The target was a NUDIX hydrolase from a Candidatus Woesearchaeota archaeon, possibly one domain of it: MENNKFGLGVIVCIFNRDFSKIFLLKRNKAKRDLNKADWGNPGGRVEWGEKLAEACVREVKEESGIDLDPKQLKLLNIKEITENPIAPTVHFLQFIYVAKIDPIEKIILNEESEEYGWFNLKELPDKTLDPKEDLIKLSIVAKKKFSEDEN

The starting design was a 91-residue minibinder: MSFSEEQKRVLDQLESITMTILDMMAKGSDISREFLFSVLSSLFRAKFRRIAGENARDIKRVMEEMLRKLARKYPAYADILEEVERVLEAA

Modelled complex:
């Protein structure tokens, strides 16, 4: 990268309604490096003129076919991404959203992913983009936030 | 002043995204103030370059007024927002 770009990215951590399972996508061979994690949350870049929730809905729809209601998304955190193996030339401010859905929706992958799964948080796949402990902690925080907003 | 629908939409989105970032900073995100300045500077310049057309001076003035409004709403980040305004003025 020659232009010192900063990007805005979203990820959407999608859980089932009791937060025991997380939806993950496995990146296709063209998107992987031998030393990089295969499984990650849906997500991508925020486009021009797009609000953050709109970016979440669009990326999830494009990558998985899942239709999310933007009102059901909750922003839990933001973080700096300086060494992203998939996009190493761009610094990102990443917005970490969560959603809960029933895992009965038909999944239609786009070209970026070769596989999907609903994984029990006690049985996560070996290679995840985020550390397994962070996904488990995120589920606990997300469950609490949805419970508080529903009361 | 008369802005196109795209200009209005991008300005609205810019304010919304910036407020979301500042709200999360106020809640104690791990983002450094230096990184926040870099991100906001890049964001405002990129949006300006995208939508500045025949009325570029008016667009810049609106973005500067947006930054001043945000500085009043988020006093803990007013110094950063004022620096972003100076970067935008030079763009």
């Amino acid at each position: 990268m020659e232009n010192n770009k900063f990007g805005l990215g979203v990820i959407v951590c999608i859980f089932n309604r009791d937060f025991s399972k997380i939806f993950l996508l496995k990146r296709n061979k063209a998107k992987r490096d031998l030393n990089k994690a295969d499984w990650g949350n849906p997500g991508g870049r925020v486009e021009w003129g797009e609000k953050l929730a709109e970016a979440c809905v669009r990326e999830v729809k494009e990558e998985s076919g899942i239709d999310l209601d933007p009102k059901q998304l909750k922003l839990l955190n933001i973080k700096e991404i300086t060494e992203n193996p998939i996009a190493p030339t761009v610094h990102f401010l990443q917005f970490i959203y969560v959603a809960k859905i029933d895992p009965i929706e038909k999944i239609i992958l786009n070209e970026e992913s070769e596989e999907y799964g609903w994984f029990n948080l006690k049985e996560l796949p070996d290679k995840t983009l985020d550390p397994k402990e962070d996904l488990i902690k995120l589920s606990i925080v997300a469950k609490k936030k949805f419970s508080e907003d529903e009361n | 002043m008369s802005f196109s629908e795209e200009q209005k939409r991008v300005l609205d989105q810019l304010e919304s995204i910036t407020m979301t970032i500042l709200d999360m900073m106020a809640k104690g995100s791990d983002i450094s103030r230096e990184f926040l300045f870099s991100v906001l500077s890049s964001l405002f310049r990129a949006k300006f370059r995208r939508i500045a057309g025949e009325n570029a001076r008016d667009i810049k003035r609106v973005m500067e007024e947006m930054l001043r409004k945000l500085a009043r709403k988020y006093p803990a980040y007013a110094d950063i927002l004022e620096e972003v305004e100076r970067v935008l003025e030079a763009a």

The site lay across target strands bearing Phe6, Leu8, Ile78, Leu93 and Phe95, bordered by a loop containing Trp48. The binder covered it with its first two helices. All structures and outcomes here were computed, with each swap's effect judged from a prediction rather than measured. Every swap was in the binder, made on the best design so far, called the working design.

## Candidate 1

With E6H and S42V, computed binding went up sharply, and this became the working design. In the first helix, His6 packed on target Trp48, where glutamate had made no steady contact. In the second, Val42 kept serine's contact with target Phe6 and added His91. Both plausibly suited these aromatic neighbours, but the pose also shifted, and neither swap was tested alone.

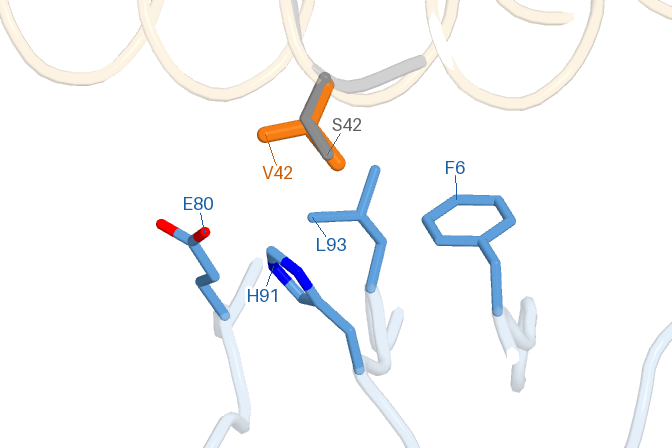
S42V near target Phe6, His91 and Leu93, with the old binder overlaid on the new pose (old side chain gray, new orange, target blue). Only one of the repeated predictions is pictured each time, with dashes for its possible hydrogen bonds; the text counts only contacts that most of the models share.

## Candidate 2

I17L, S38E and V42I were predicted to be very harmful, leaving no reliable pose. Binder Ile17 had touched target Leu52 and Phe95, and Ser38 had hydrogen-bonded to target Glu80. Glutamate there might repel Glu80, though either hydrophobic swap could also have fitted poorly.

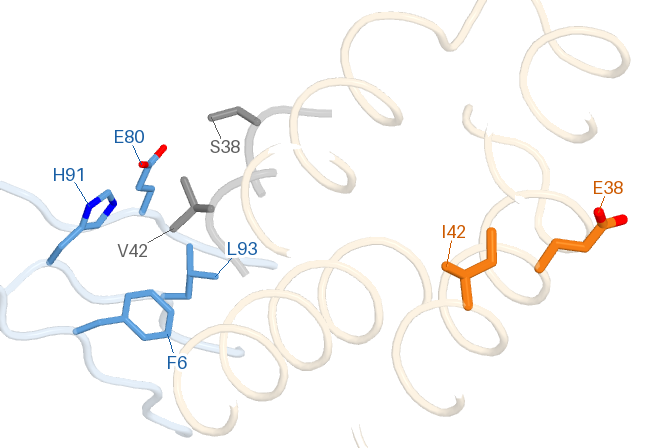
V42I and S38E, overlaid on the earlier pose, near target Phe6, Glu80, His91 and Leu93.

## Candidate 3

M1S, A46G and R50Q scored far below the working design. Binder position 46 lost its packing on target Phe6, and position 50 let go of target Trp48. Those losses may have mattered in this combination; position 1 had no steady contact before or after.

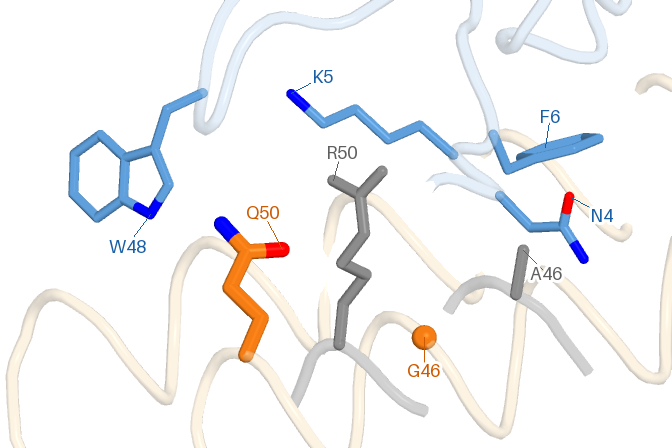
R50Q and A46G beside target Asn4, Lys5, Phe6 and Trp48.

## Candidate 4

Computed binding went down steeply with F35S and S38E, and the binder's placement became uncertain. Its Phe35 had covered target Ile78 and Glu80, a surface serine could hardly fill. Glu38 again brought a negative charge toward that target glutamate.

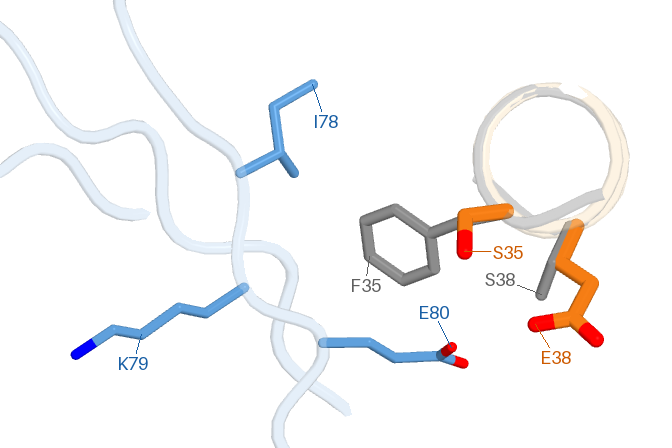
F35S and S38E on the earlier pose, facing target Ile78, Lys79 and Glu80.

## Candidate 5

M1S, R50Q and N55L together scored well below the working design. Binder Gln50 retained arginine's packing on target Trp48, and positions 1 and 55 still made no steady contact. Elsewhere, binder Gly28 lost a backbone hydrogen bond to target Lys145, but the swapped residues' own contacts did not explain the drop.

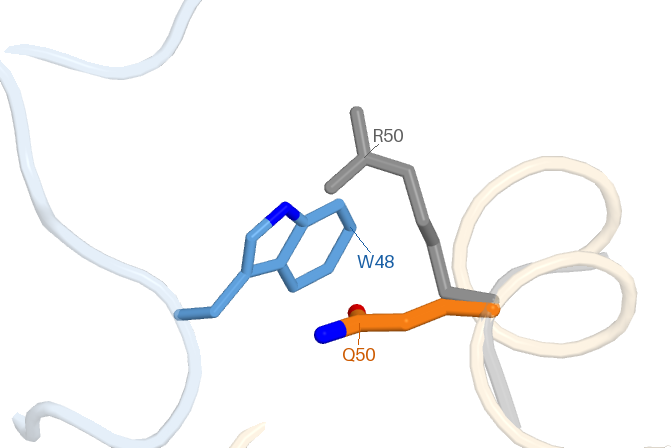
R50Q beside target Trp48, with the old binder laid onto the new pose.

## Candidate 6

The combination of S16I, R49T and R50F was predicted to be strongly harmful. Binder Ser16 had rested on target Lys51 and Arg50 on Trp48, while Arg49 only grazed the target. Greasier side chains may have suited these polar margins poorly, but no dependable pose emerged to check.

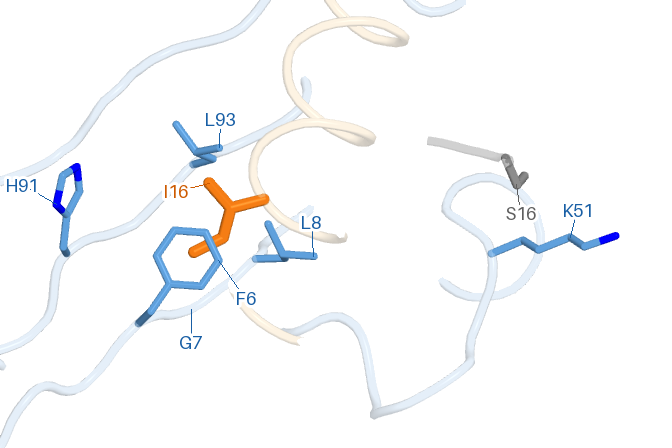
S16I overlaid on the earlier pose, with target Phe6, Leu8, Lys51 and neighbours.

## Candidate 7

H6I, T20Y and F35L sent computed binding far down, with no settled pose. The swaps removed the binder rings that had lain on target Trp48 and Ile78, and put a bulky tyrosine where threonine had met target Leu75. Lost packing or crowding could have been responsible.

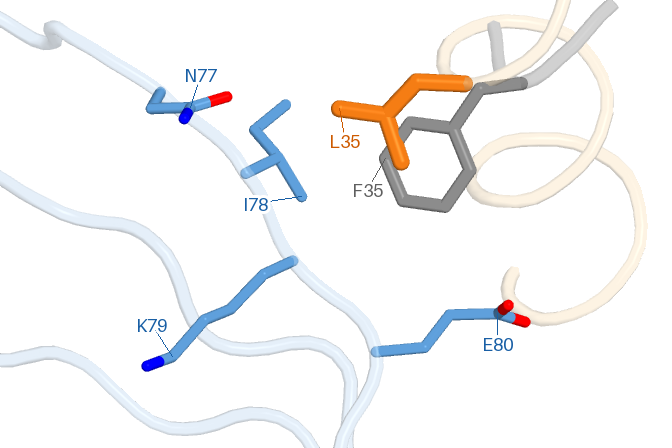
F35L near target Asn77, Ile78, Lys79 and Glu80.

## Candidate 8

With R9Y, I21M and R49Q, the candidate scored far below the working design and could not be placed reliably. Both binder arginines had only brushed the target, whereas Ile21 had packed on target Ile78 and Phe95. That made I21M a suspect, though an unproven one.

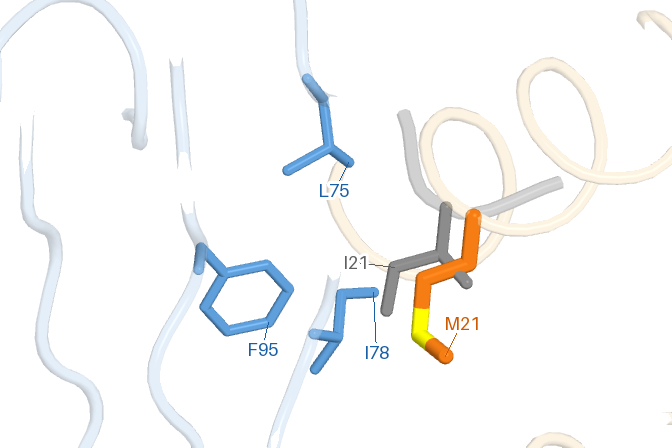
I21M among target Leu75, Ile78 and Phe95.

## Candidate 9

Q13S and I21M were predicted to do considerable harm. Binder Gln13 had hydrogen-bonded to the backbone of target Glu47 and Glu50; the shorter serine reached only Glu50. Met21 kept isoleucine's partners, so the weaker hold on the loop was a plausible cause, although methionine's flexibility may also have counted.

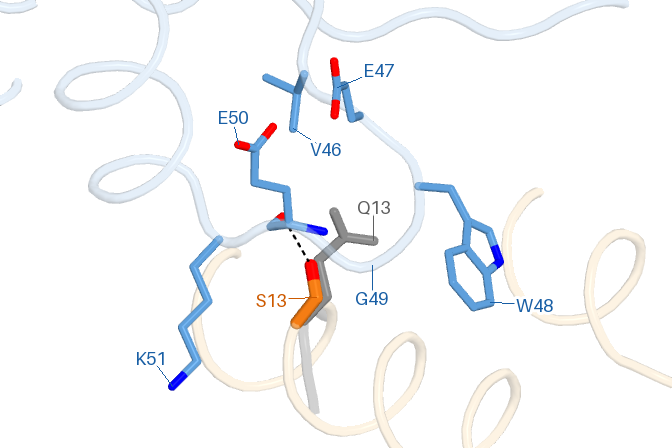
Q13S against the target segment from Val46 to Lys51.

## Candidate 10

T20D, A46G and R50Q were predicted to be helpful, a plain gain that made this the working design. Binder Gln50 left target Trp48 to pack on Phe6 and hydrogen-bond to its backbone. Gly46 barely reached Phe6, perhaps leaving room for binder Lys47, which now packed there. Asp20 only skimmed target Leu52, Leu75 and Tyr97, where threonine had packed on Leu75.

Candidate 3 had shared A46G and R50Q, so the difference lay in adding T20D, keeping Met1, or both. Neither position's contacts explained it.

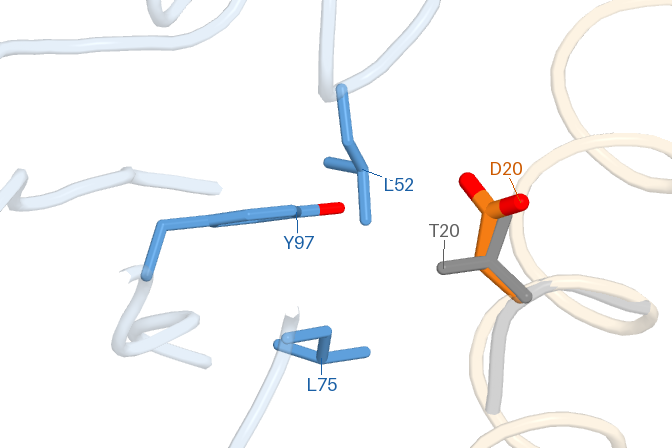
T20D near target Leu52, Leu75 and Tyr97.

## Candidate 11

Computed binding fell a long way with I17E, I21W and L43M, and no trustworthy pose remained. The original side chains had covered target Leu52, Phe95, Ile78 and Leu8. Burying a charge at binder position 17 was probably costly, and tryptophan may have overfilled position 21.

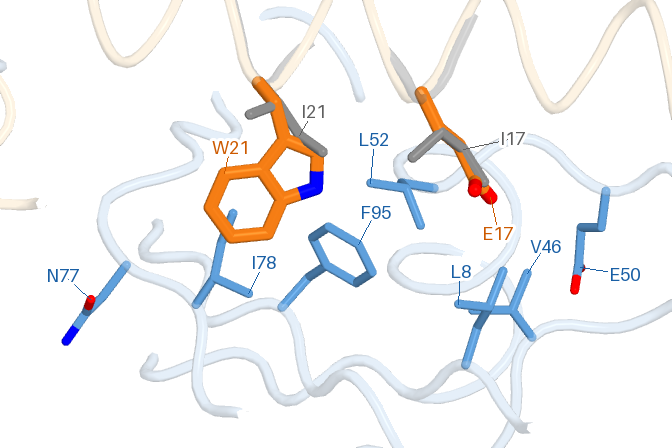
I21W and I17E on the earlier pose, with target Leu52, Ile78, Phe95 and neighbours.

## Candidate 12

D12Q, D20R and K47G scored far below the working design. Neutral Gln12 gave up the salt bridge to target Lys51, and Gly47 lost the packing on target Phe6. Binder Arg20 did pack on target Leu52 and Leu75, but the pose shifted, and that extra contact evidently did not compensate.

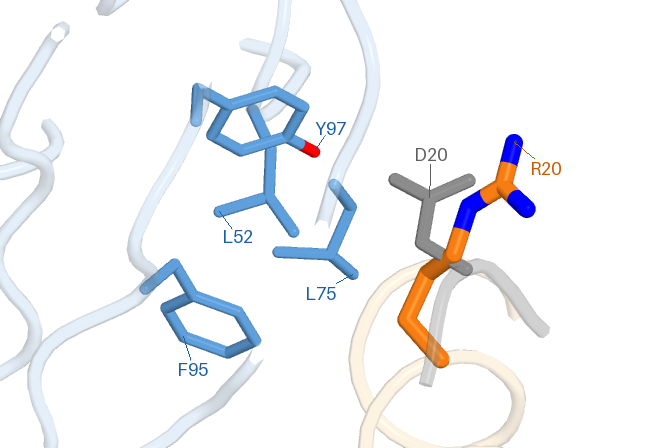
D20R beside target Leu52, Leu75, Phe95 and Tyr97.

## Candidate 13

K27R and K47E were predicted to be harmless but brought no gain, so they were not kept. Binder position 27 bonded to target Lys145 through its backbone, which arginine preserved. Glu47 packed on target Trp48 instead of Phe6, perhaps offsetting the loss of binder Gln50's hydrogen bond.

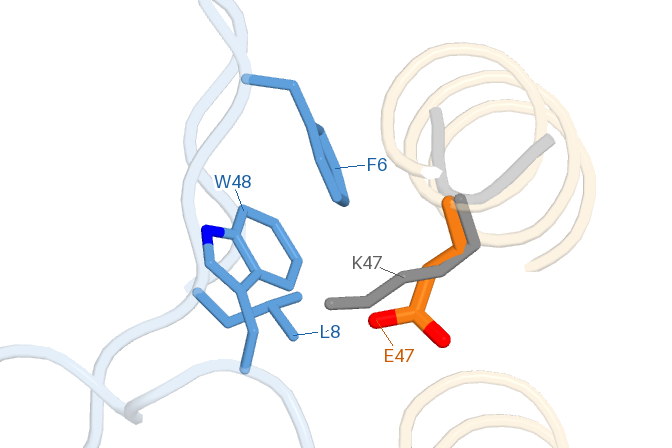
K47E near target Phe6, Leu8 and Trp48.

## Candidate 14

After V42F and L43P, computed binding went down heavily. Binder Phe42 touched the same target residues as valine: Phe6, His91 and Leu93. Pro43 traded target Leu8 for Leu93, and Gln50's hydrogen bond disappeared. Proline lacks the backbone NH a helix needs, so it may have distorted the binder.

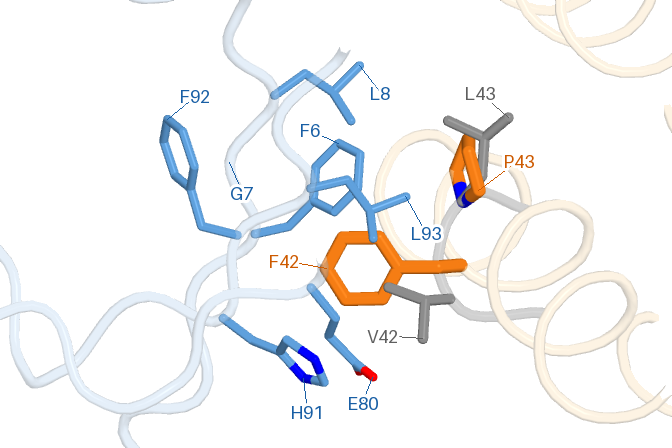
V42F and L43P facing target Phe6, Leu8, His91, Leu93 and neighbours.

## Candidate 15

I21Y, V42K and G46W were predicted to be highly harmful. Binder Lys42 gained a salt bridge to target Glu80, and Trp46 packed on target Phe6 and Leu8. However, positions 21 and 42 lost target Phe95 and Leu93 respectively, and binder Ser38 lost its bond to Glu80. The larger side chains probably disturbed a close fit.

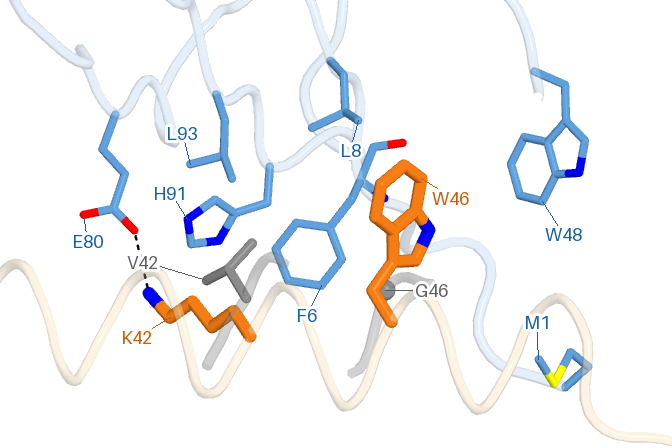
V42K and G46W with target Phe6, Leu8, Glu80, Leu93 and neighbours.

## Candidate 16

G46I and Q50Y scored far below the working design, without a convincing pose. Isoleucine may have crowded target Phe6, while tyrosine removed the binder amide that had bonded to that residue's backbone.

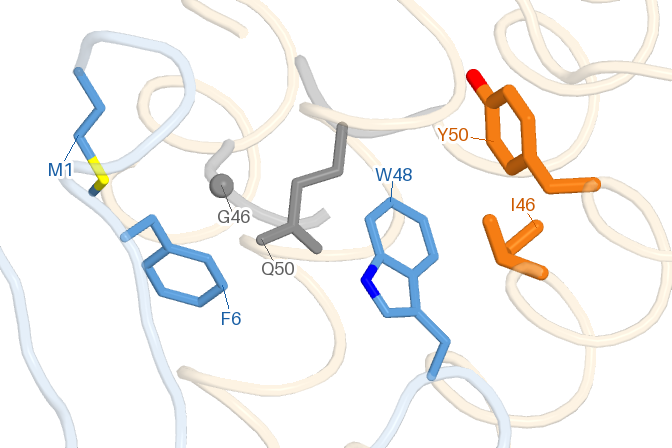
Q50Y and G46I on the earlier pose, near target Met1, Phe6 and Trp48.

## What the predictions favored

Candidate 10 was the best overall, carrying E6H, T20D, S42V, A46G and R50Q. Its computed binding was far above the start's, with a confidently predicted interface: MSFSEHQKRVLDQLESITMDILDMMAKGSDISREFLFSVLSVLFRGKFRQIAGENARDIKRVMEEMLRKLARKYPAYADILEEVERVLEAA

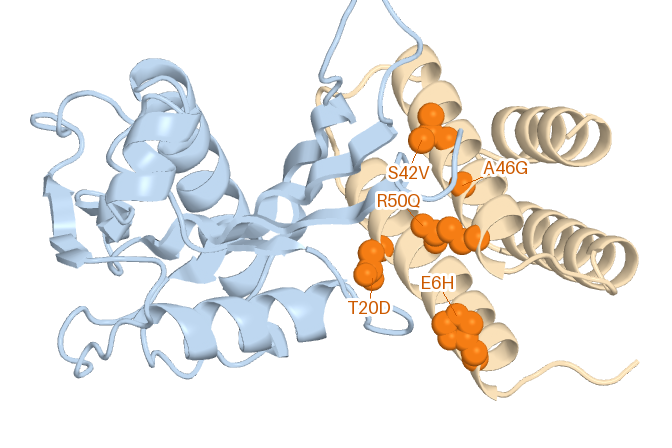
The final complex, with the target pale blue, the binder pale orange and side chains changed from the start as orange spheres.

Since swaps came in groups, the preferences at single positions remained inferences. The predictions favored closely fitting hydrophobic side chains over the target's strands: binder Ile17 and Ile21 on Phe95, Phe35 on Ile78, Leu43 on Leu8, and a compact Val42 against Phe6, His91 and Leu93.

Around that core, they favored binder His6 on target Trp48, Gln13 reaching the backbone of the same loop, Asp12 pairing with Lys51, and a small, neutral Ser38 bonding to Glu80. Near target Phe6, binder position 46 did best small, with Gln50 alongside in the context of Met1 and Asp20.

The changes to avoid, by these predictions, were extra bulk at binder positions 21, 42 and 46, negative charge at 17 or 38, loss of the ring at 35, and proline within the second helix.